A leucine in a surface loop, just ahead of a helix rich in acidic side chains, stood out in the binding site of this DZANK-type domain-containing protein from Bacillota. The target sequence, which may be a single domain of the protein, was paired with a 64-residue minibinder. All structures and outcomes here were computed rather than measured, and experiments might disagree with them.

Target sequence: MIYDDGFAMDVNLRVTQCPKCGNEQFSNEAEFCRICGVSLYNLCEGEDIYDYNGKFDHHEEHKNSGNARFCEKCGRPTYFFKEAFLLPYDDVREEYVERYLKANPTAISGNTVMVLTGVSDDNDDLPF

Starting binder: NNHSSGGGPSARARRAEERRRILDQIASNQALLARAERNFDGSEVSLRRVRRPQRIIRWLRRQL

In silico complex, binder last:
């Protein structure tokens, strides 16, 4: 999986380390980091739910994995993506292609070279 | 970003607010990076904790 740059999660989809400040000290029921106040859950923007009469009923948000930029259930942006805790997927894909070509120099093709040309022109992002 | 075509007072205020947000995010990621470097143990998790803020800081600096 090339989009494995997400935050480690426990079984309840709570981060094991605060995505903003790095705090790892959470009470059992904590929903927010007590140091910097950000959410420990990658909740989507969600959607408003209306009854059959068109009256507002409730707002529904969904917990997502630590690498999700968009909600798997509703497609709306996730909190970690909106807060820029996660890079846009394009930037992650460009790094993957660069690392792949460095590891496989004999696999270079016309299409692969075109993708690398785009990455190397504008990107000072080197493999770690 | 310094050369946004929006020249009115509200556009200038929005650019200034965006720049402050970006600088705050850089500082947050620098703190994460420093913590990750102190706690580095060679594991895949600890490596991701170093690499992610490095990449984000680089990306954020390009937005200034």
């Amino acid at each position: 999986m090339i989009y494995d740059d997400g935050f480690a999660m426990d079984v309840n989809l709570r981060v094991t380390q605060c995505p903003k400040c790095g705090n790892e000290q959470f009470s059992n029921e904590a929903e927010f980091c007590r140091i910097c106040g950000v959410s420990l859950y990658n909740l989507c923007e969600g959607e408003d739910i209306y009854d059959y009469n068109g009256k507002f009923d409730h707002h529904e948000e969904h917990k997502n994995s630590g690498n999700a930029r968009f909600c798997e259930k509703c497609g709306r942006p996730t909190y970690f993506f909106k807060e820029a805790f996660l890079l846009p997927y394009d930037d992650v894909r460009e790094e993957y292609v660069e690392r792949y070509l460095k590891a496989n120099p004999t696999a270079i093709s016309g299409n692969t070279v075109m993708v690398l040309t785009g990455v190397s022109d504008d990107n000072d992002d080197l493999p770690f | 970003n310094n050369h946004s075509s929006g020249g009115g007072p509200s556009a200038r205020a929005r650019r200034a607010e965006e720049r402050r947000r970006i600088l705050d995010q850089i500082a947050s990621n620098q703190a994460l990076l420093a913590r990750a470097e102190r706690n580095f143990d060679g594991s895949e998790v600890s490596l991701r904790r170093v690499r992610r803020p490095q990449r984000i800081i680089r990306w954020l600096r390009r937005q200034l």

That leucine was the target's L87. In the starting model, the binder's first helix lay against the target loop K20–G22. Its second helix ran from the target's D4–F7 loop past L87 to the acidic D91 and E95. Each mutant was built on the best design so far, the baseline, and compared with it.

## Mutant 1: W59R

The predicted effect of W59R was negative. In the binder's second helix, W59 had packed against target L87, P88 and D91 and donated a hydrogen bond to D91. Arginine might have suited this acidic neighborhood, but the mutant could not be placed reliably on the target, so the starting design was retained.

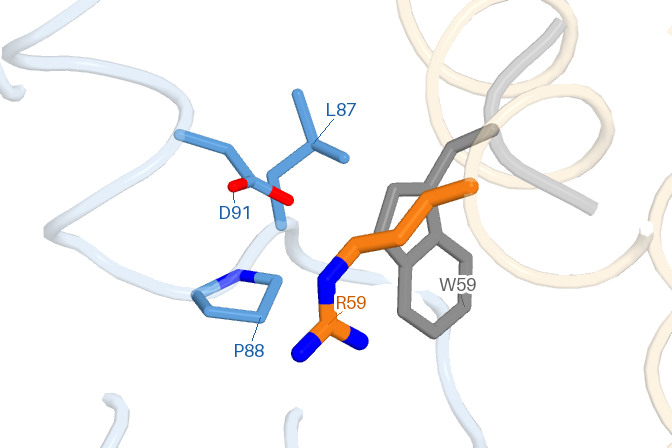
W59R beside target L87, P88 and D91, with the old side chain gray, the new one orange and target residues blue. Each close-up shows one of several predicted models, with close polar atoms joined by dashes; the description keeps to bonds found in a majority of the models.

## Mutant 2: L32A

L32A was predicted to be damaging. The binder's L32, in the first helix, had rested on target K20 and C21. Alanine was probably too short to cover this loop, and no dependable binding mode emerged.

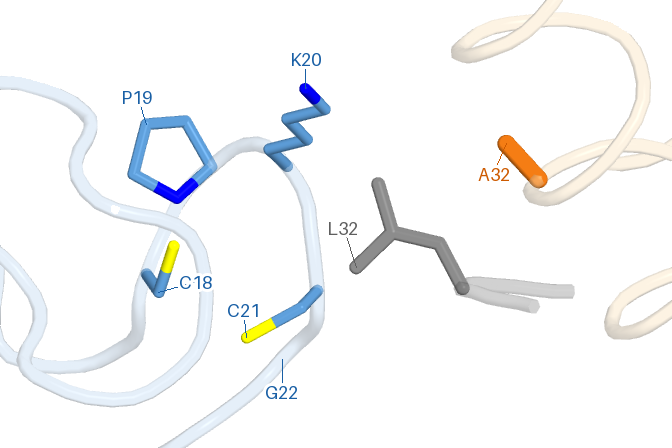
L32A and the target loop from C18 to G22.

## Mutant 3: Q25R/W59R

Q25R/W59R was far superior by the score and became the baseline. In the binder's first helix, Q25 had only grazed target E83 and A84, whereas R25 hydrogen-bonded to the A84 backbone. Binder R59 kept the packing on target L87 and D91 and formed a salt bridge with E94, while binder R62 switched its salt bridge from D91 to E98.

Because W59R alone had been unfavorable, Q25R made the difference between the two mutants. Whether W59R added anything in its company remained unknown.

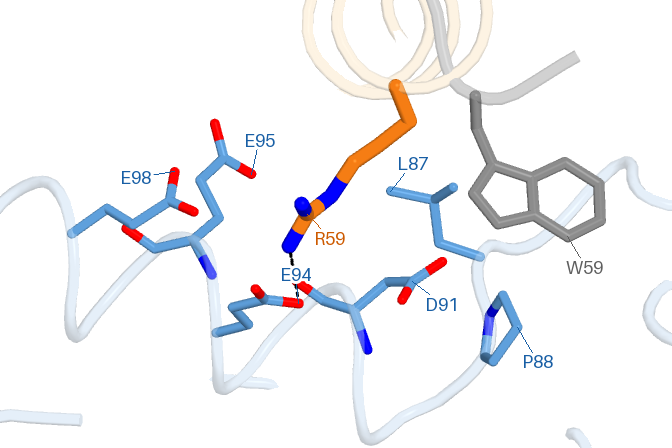
W59R among target L87, P88, D91, E94, E95 and E98.

## Mutant 4: N2H/R48Q

N2H/R48Q had a positive predicted effect, and both mutations were carried forward. Binder position 2, in a loop, made no lasting target contact as either residue. In the second helix, R48 had packed on target D4 and hydrogen-bonded to its backbone, while Q48 merely brushed D4 and D5. Binder R25 also lost its hydrogen bond to target A84. These contacts did not explain the gain, and neither mutation could be credited alone.

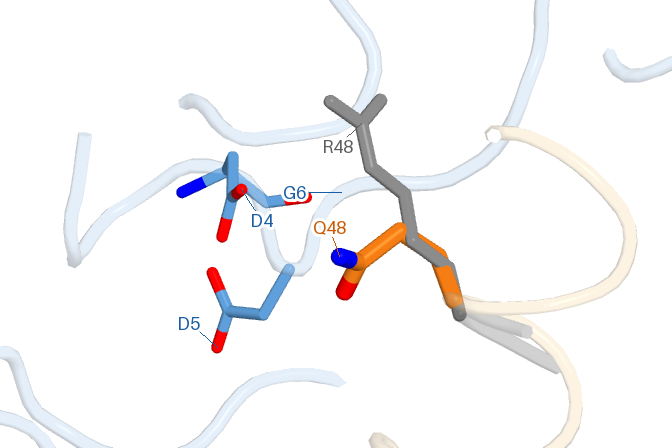
R48Q next to target D4, D5 and G6.

## Mutant 5: L32I

L32I was far inferior by the score. The packing of the binder's leucine on target K20 and C21 gave way to an uncertain complex. Isoleucine is equally large and nonpolar, but branches closer to the backbone, which suggested that shape mattered here.

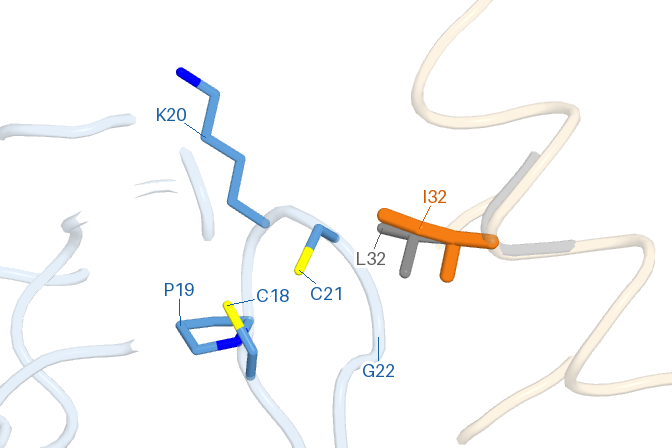
L32I, overlaid on the baseline pose, near target C18 to G22.

## Mutant 6: R55E

R55E was predicted to be severely damaging. The binder's R55, in the second helix, had packed on target E95, though it lay near the like-charged target R99. The mutant had no convincing placement, perhaps because glutamate brought negative charge up against E95 and its acidic neighbors.

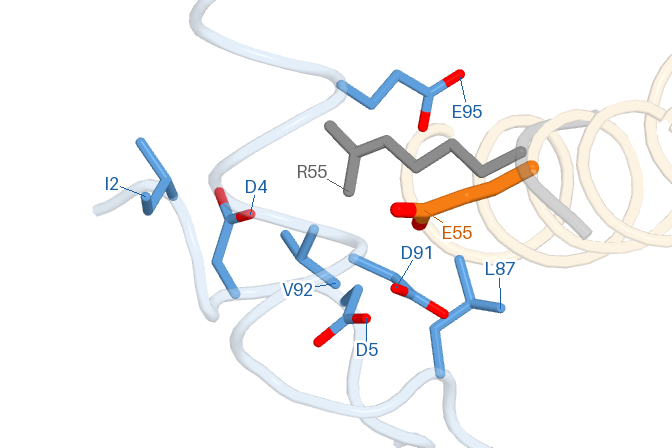
R55E, overlaid on the baseline pose, with target D4, D5, L87, D91, V92 and E95.

## Mutant 7: V50F/R59N

The predicted effect of V50F/R59N was strongly negative, and the binder's position became uncertain. Its V50, in the second helix, had made no stable target contact. Its R59 had packed on target L87 and D91, hydrogen-bonded to the D91 backbone and formed salt bridges with D91 and E94. Short, neutral asparagine could not supply those charge pairs, a plausible cause, although the bulky phenylalanine may have contributed.

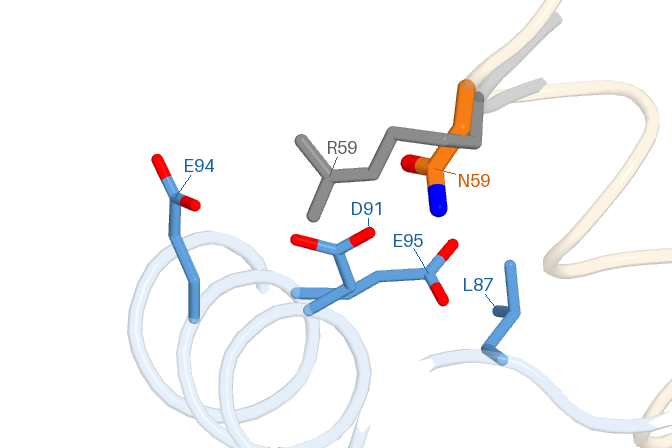
R59N, overlaid on the baseline pose, facing target L87, D91, E94 and E95.

## Mutant 8: R35H

R35H proved much inferior by the score. From the binder's first helix, R35 had packed on target G22 and hydrogen-bonded to its backbone. With histidine, no reliable complex was modelled. Its short, rigid side chain may have been unable to present a hydrogen bond donor at the same spot.

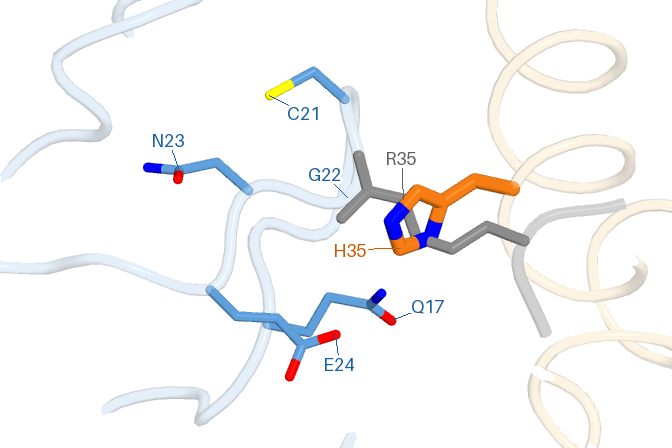
R35H near target Q17, C21, G22, N23 and E24.

## Mutant 9: R25Q

The reversion R25Q was predicted to be damaging, so arginine stayed. Both binder side chains made only glancing contact with target A84, leaving the difference unexplained by direct contacts. Longer-range attraction between arginine and the acidic target was one possibility.

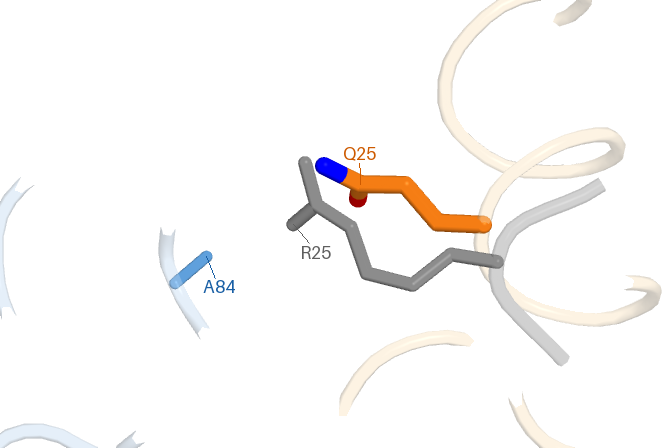
R25Q alongside target A84.

## Mutant 10: R55P

R55P was predicted to be advantageous and entered the baseline. Binder P55 kept the arginine's packing on target E95, added packing on L87 and removed the positive charge near target R99. Binder Q48 also gained a hydrogen bond to the target's D4 backbone. Proline usually strains a helix, but its compact, nonpolar ring appeared to suit the leucine surface without the repulsion expected of glutamate.

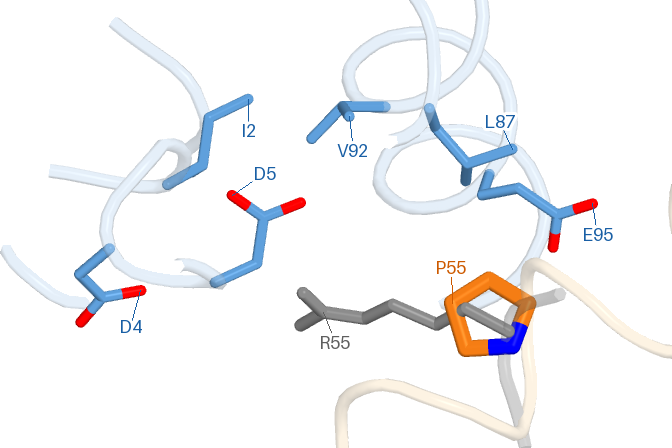
R55P with target D4, D5, L87, V92 and E95.

## Mutant 11: R58Y/R62V

R58Y/R62V had a large negative predicted effect. Near the end of the binder's second helix, R58 had formed a salt bridge with target E95, despite the nearby target R99, and R62 had paired with E95 and E98. The mutant lacked a trustworthy placement. Removing both charges probably weakened the modelled attraction to the acidic helix, but the two losses could not be separated.

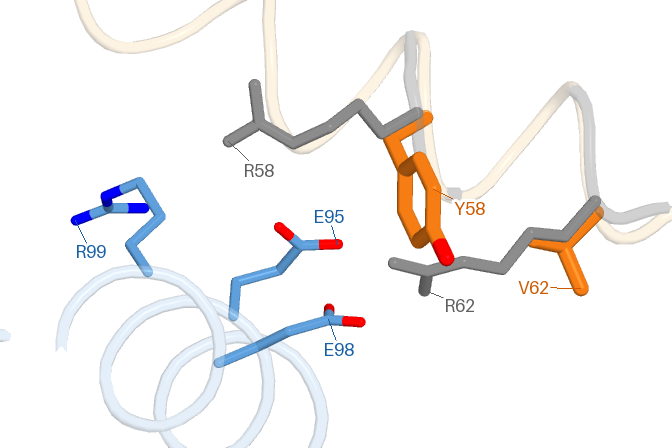
R58Y/R62V, overlaid on the baseline pose, opposite target E95, E98 and R99.

## Mutant 12: R35Q

R35Q was superior by the score and was adopted. Like arginine, the binder's glutamine packed on target G22 and hydrogen-bonded to its backbone, while binder R49 lost a hydrogen bond to target Q17. The contacts gave no clear reason for the improvement. Taken with R35H, the result suggested that this position needed a flexible hydrogen bond donor, but not a charge.

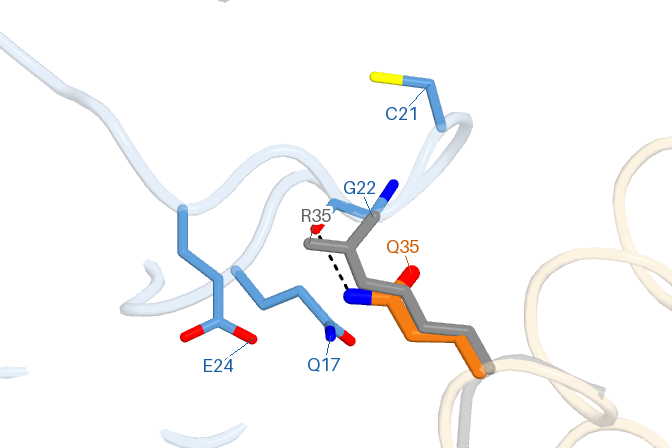
R35Q beside target Q17, C21, G22 and E24.

## Mutant 13: L32I/I56R

L32I/I56R was predicted to be highly damaging. Binder L32 had packed on target K20, and binder I56, in the second helix, on target L87; the mutant settled into no credible arrangement. A charged side chain would be a poor partner for L87, but L32I had already been very unfavorable alone, so the cost of I56R could not be established.

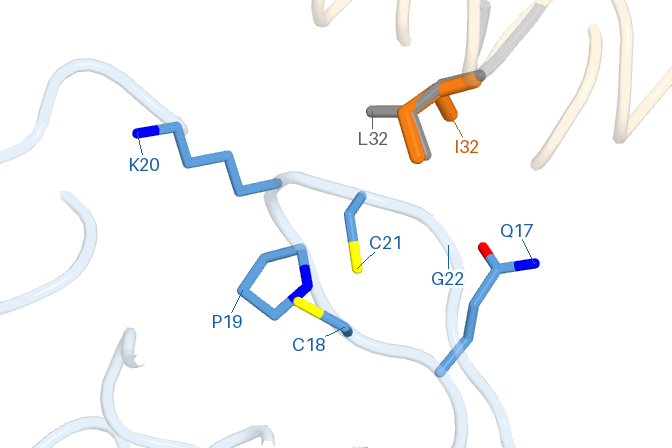
L32I, overlaid on the baseline pose, against target Q17 to G22.

## Mutant 14: R52S

For R52S, the predicted effect was sharply negative. The binder's R52 had extended from the second helix to pack on target D5 and F7 and hydrogen-bond to the G6 backbone. Serine presumably lacked the reach for these interactions, and the complex was no longer well defined.

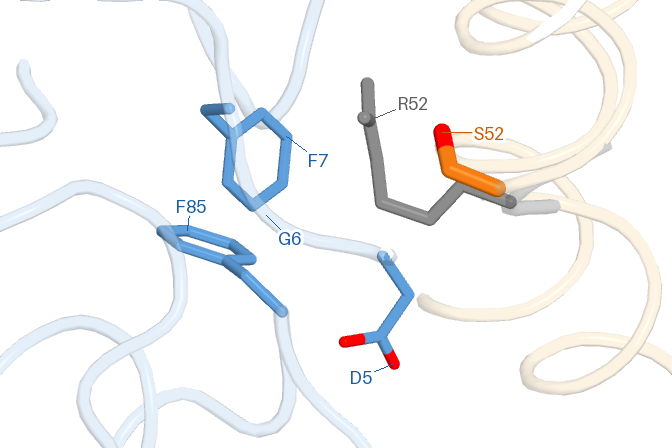
R52S, overlaid on the baseline pose, near target D5, G6, F7 and F85.

## Mutant 15: P55V/R58E

P55V/R58E was greatly inferior by the score, with no secure binding mode. Binder P55 had packed on target L87 and E95, and binder R58 had formed a salt bridge with E95. Valine preserved nonpolar character, whereas glutamate would turn an attraction into a repulsion. Charge reversal was thus the likelier cause, though neither mutation was tested alone.

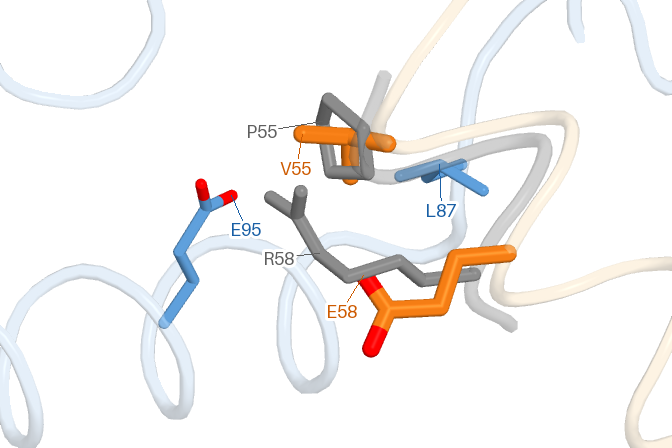
P55V/R58E with target L87 and E95.

## Mutant 16: L32R

L32R was predicted to do severe damage. The binder's leucine had packed on target K20, and arginine, which would put a positive charge beside that lysine, left the pose unresolved. Together with the alanine and isoleucine mutants, this implied a preference for leucine's particular size, shape and neutrality.

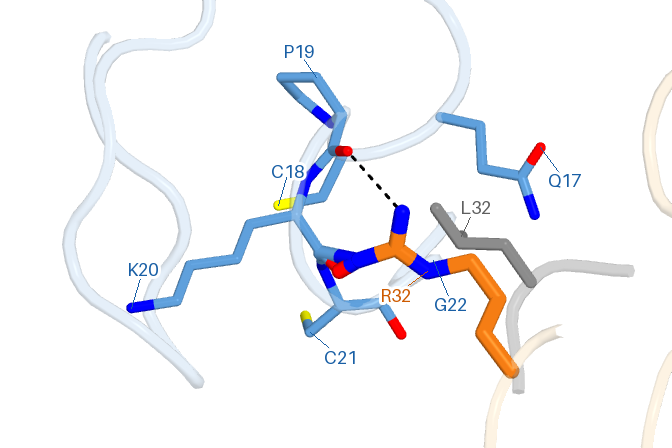
L32R and the target loop from Q17 to G22.

## Mutant 17: Q48Y

Q48Y was inferior by the score. Binder Q48 had hydrogen-bonded to the backbone of target D4, while tyrosine both hydrogen-bonded to D4 and packed on it. Farther along the helix, however, binder R62 lost its salt bridge with target E98. The larger ring may have shifted the helix, gaining local contact at a cost elsewhere.

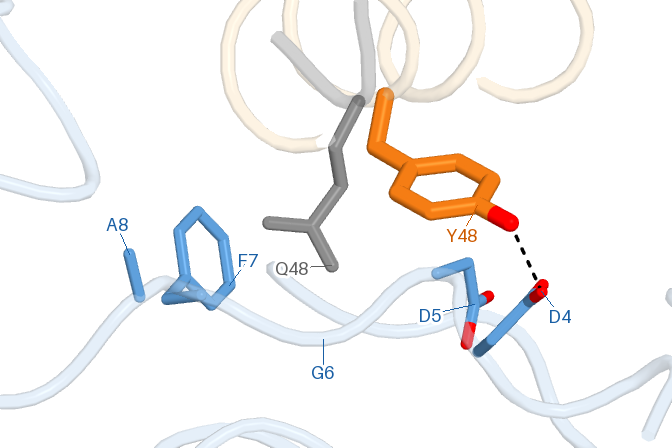
Q48Y beside the target loop from D4 to A8.

## Mutant 18: R25K

R25K was predicted to be tolerated, with essentially no change, and the baseline was kept. Binder R25 had lightly touched target E83 and A84, and lysine brushed only A84. Elsewhere, binder R52 stopped packing on target D5, and binder R59 and R62 lost their salt bridges with E94 and E98, at no evident cost. Since lysine could stand in for arginine and glutamine could not, positive charge seemed to be what position 25 contributed.

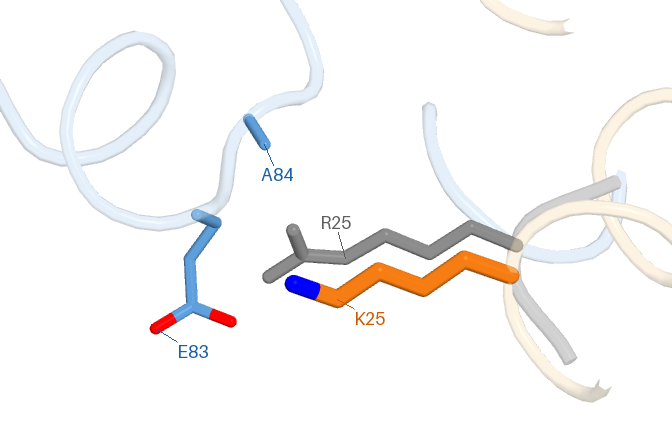
R25K near target E83 and A84.

## The final design and its interface

The best design was mutant 12, which carried N2H/Q25R/R35Q/R48Q/R55P/W59R. It was far superior to the starting binder by the score, and its interface was predicted with confidence.

Final binder: NHHSSGGGPSARARRAEERRRILDRIASNQALLAQAERNFDGSEVSLQRVRRPQPIIRRLRRQL

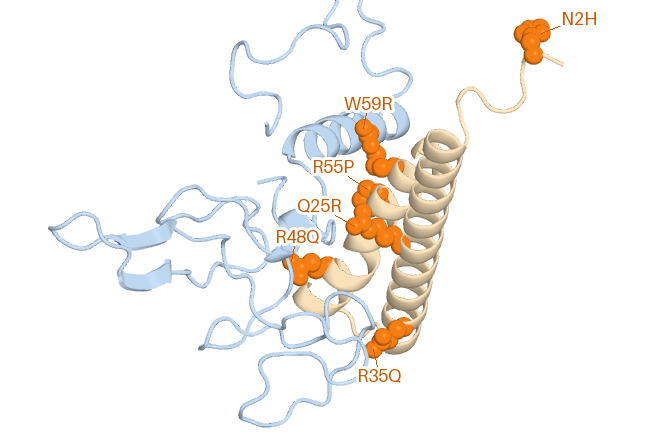
The final complex, with the target pale blue, the binder pale orange and side chains that differ from the start shown as orange spheres.

On the binder's first helix, the predictions favored leucine at 32 against target K20, glutamine at 35 to hydrogen-bond to the G22 backbone, and arginine or lysine at 25 near E83 and A84. On the second helix, they favored the long arginine at 52 across target D5–F7, and glutamine over tyrosine at 48 beside D4. Binder R49 also paired with target E24, but was never varied.

Target L87 was covered in the model by the binder's nonpolar P55 and I56 and by R59. The arginines at 58, 59 and 62 met the target's acidic D91, E94, E95 and E98, although support for them, as for I56, came from double mutants.

The predictions argued against alanine, isoleucine or arginine at binder position 32, histidine at 35, a short side chain at 52 and glutamate at 55. Less directly, they disfavored removing or reversing the positive charges facing the target's acidic helix.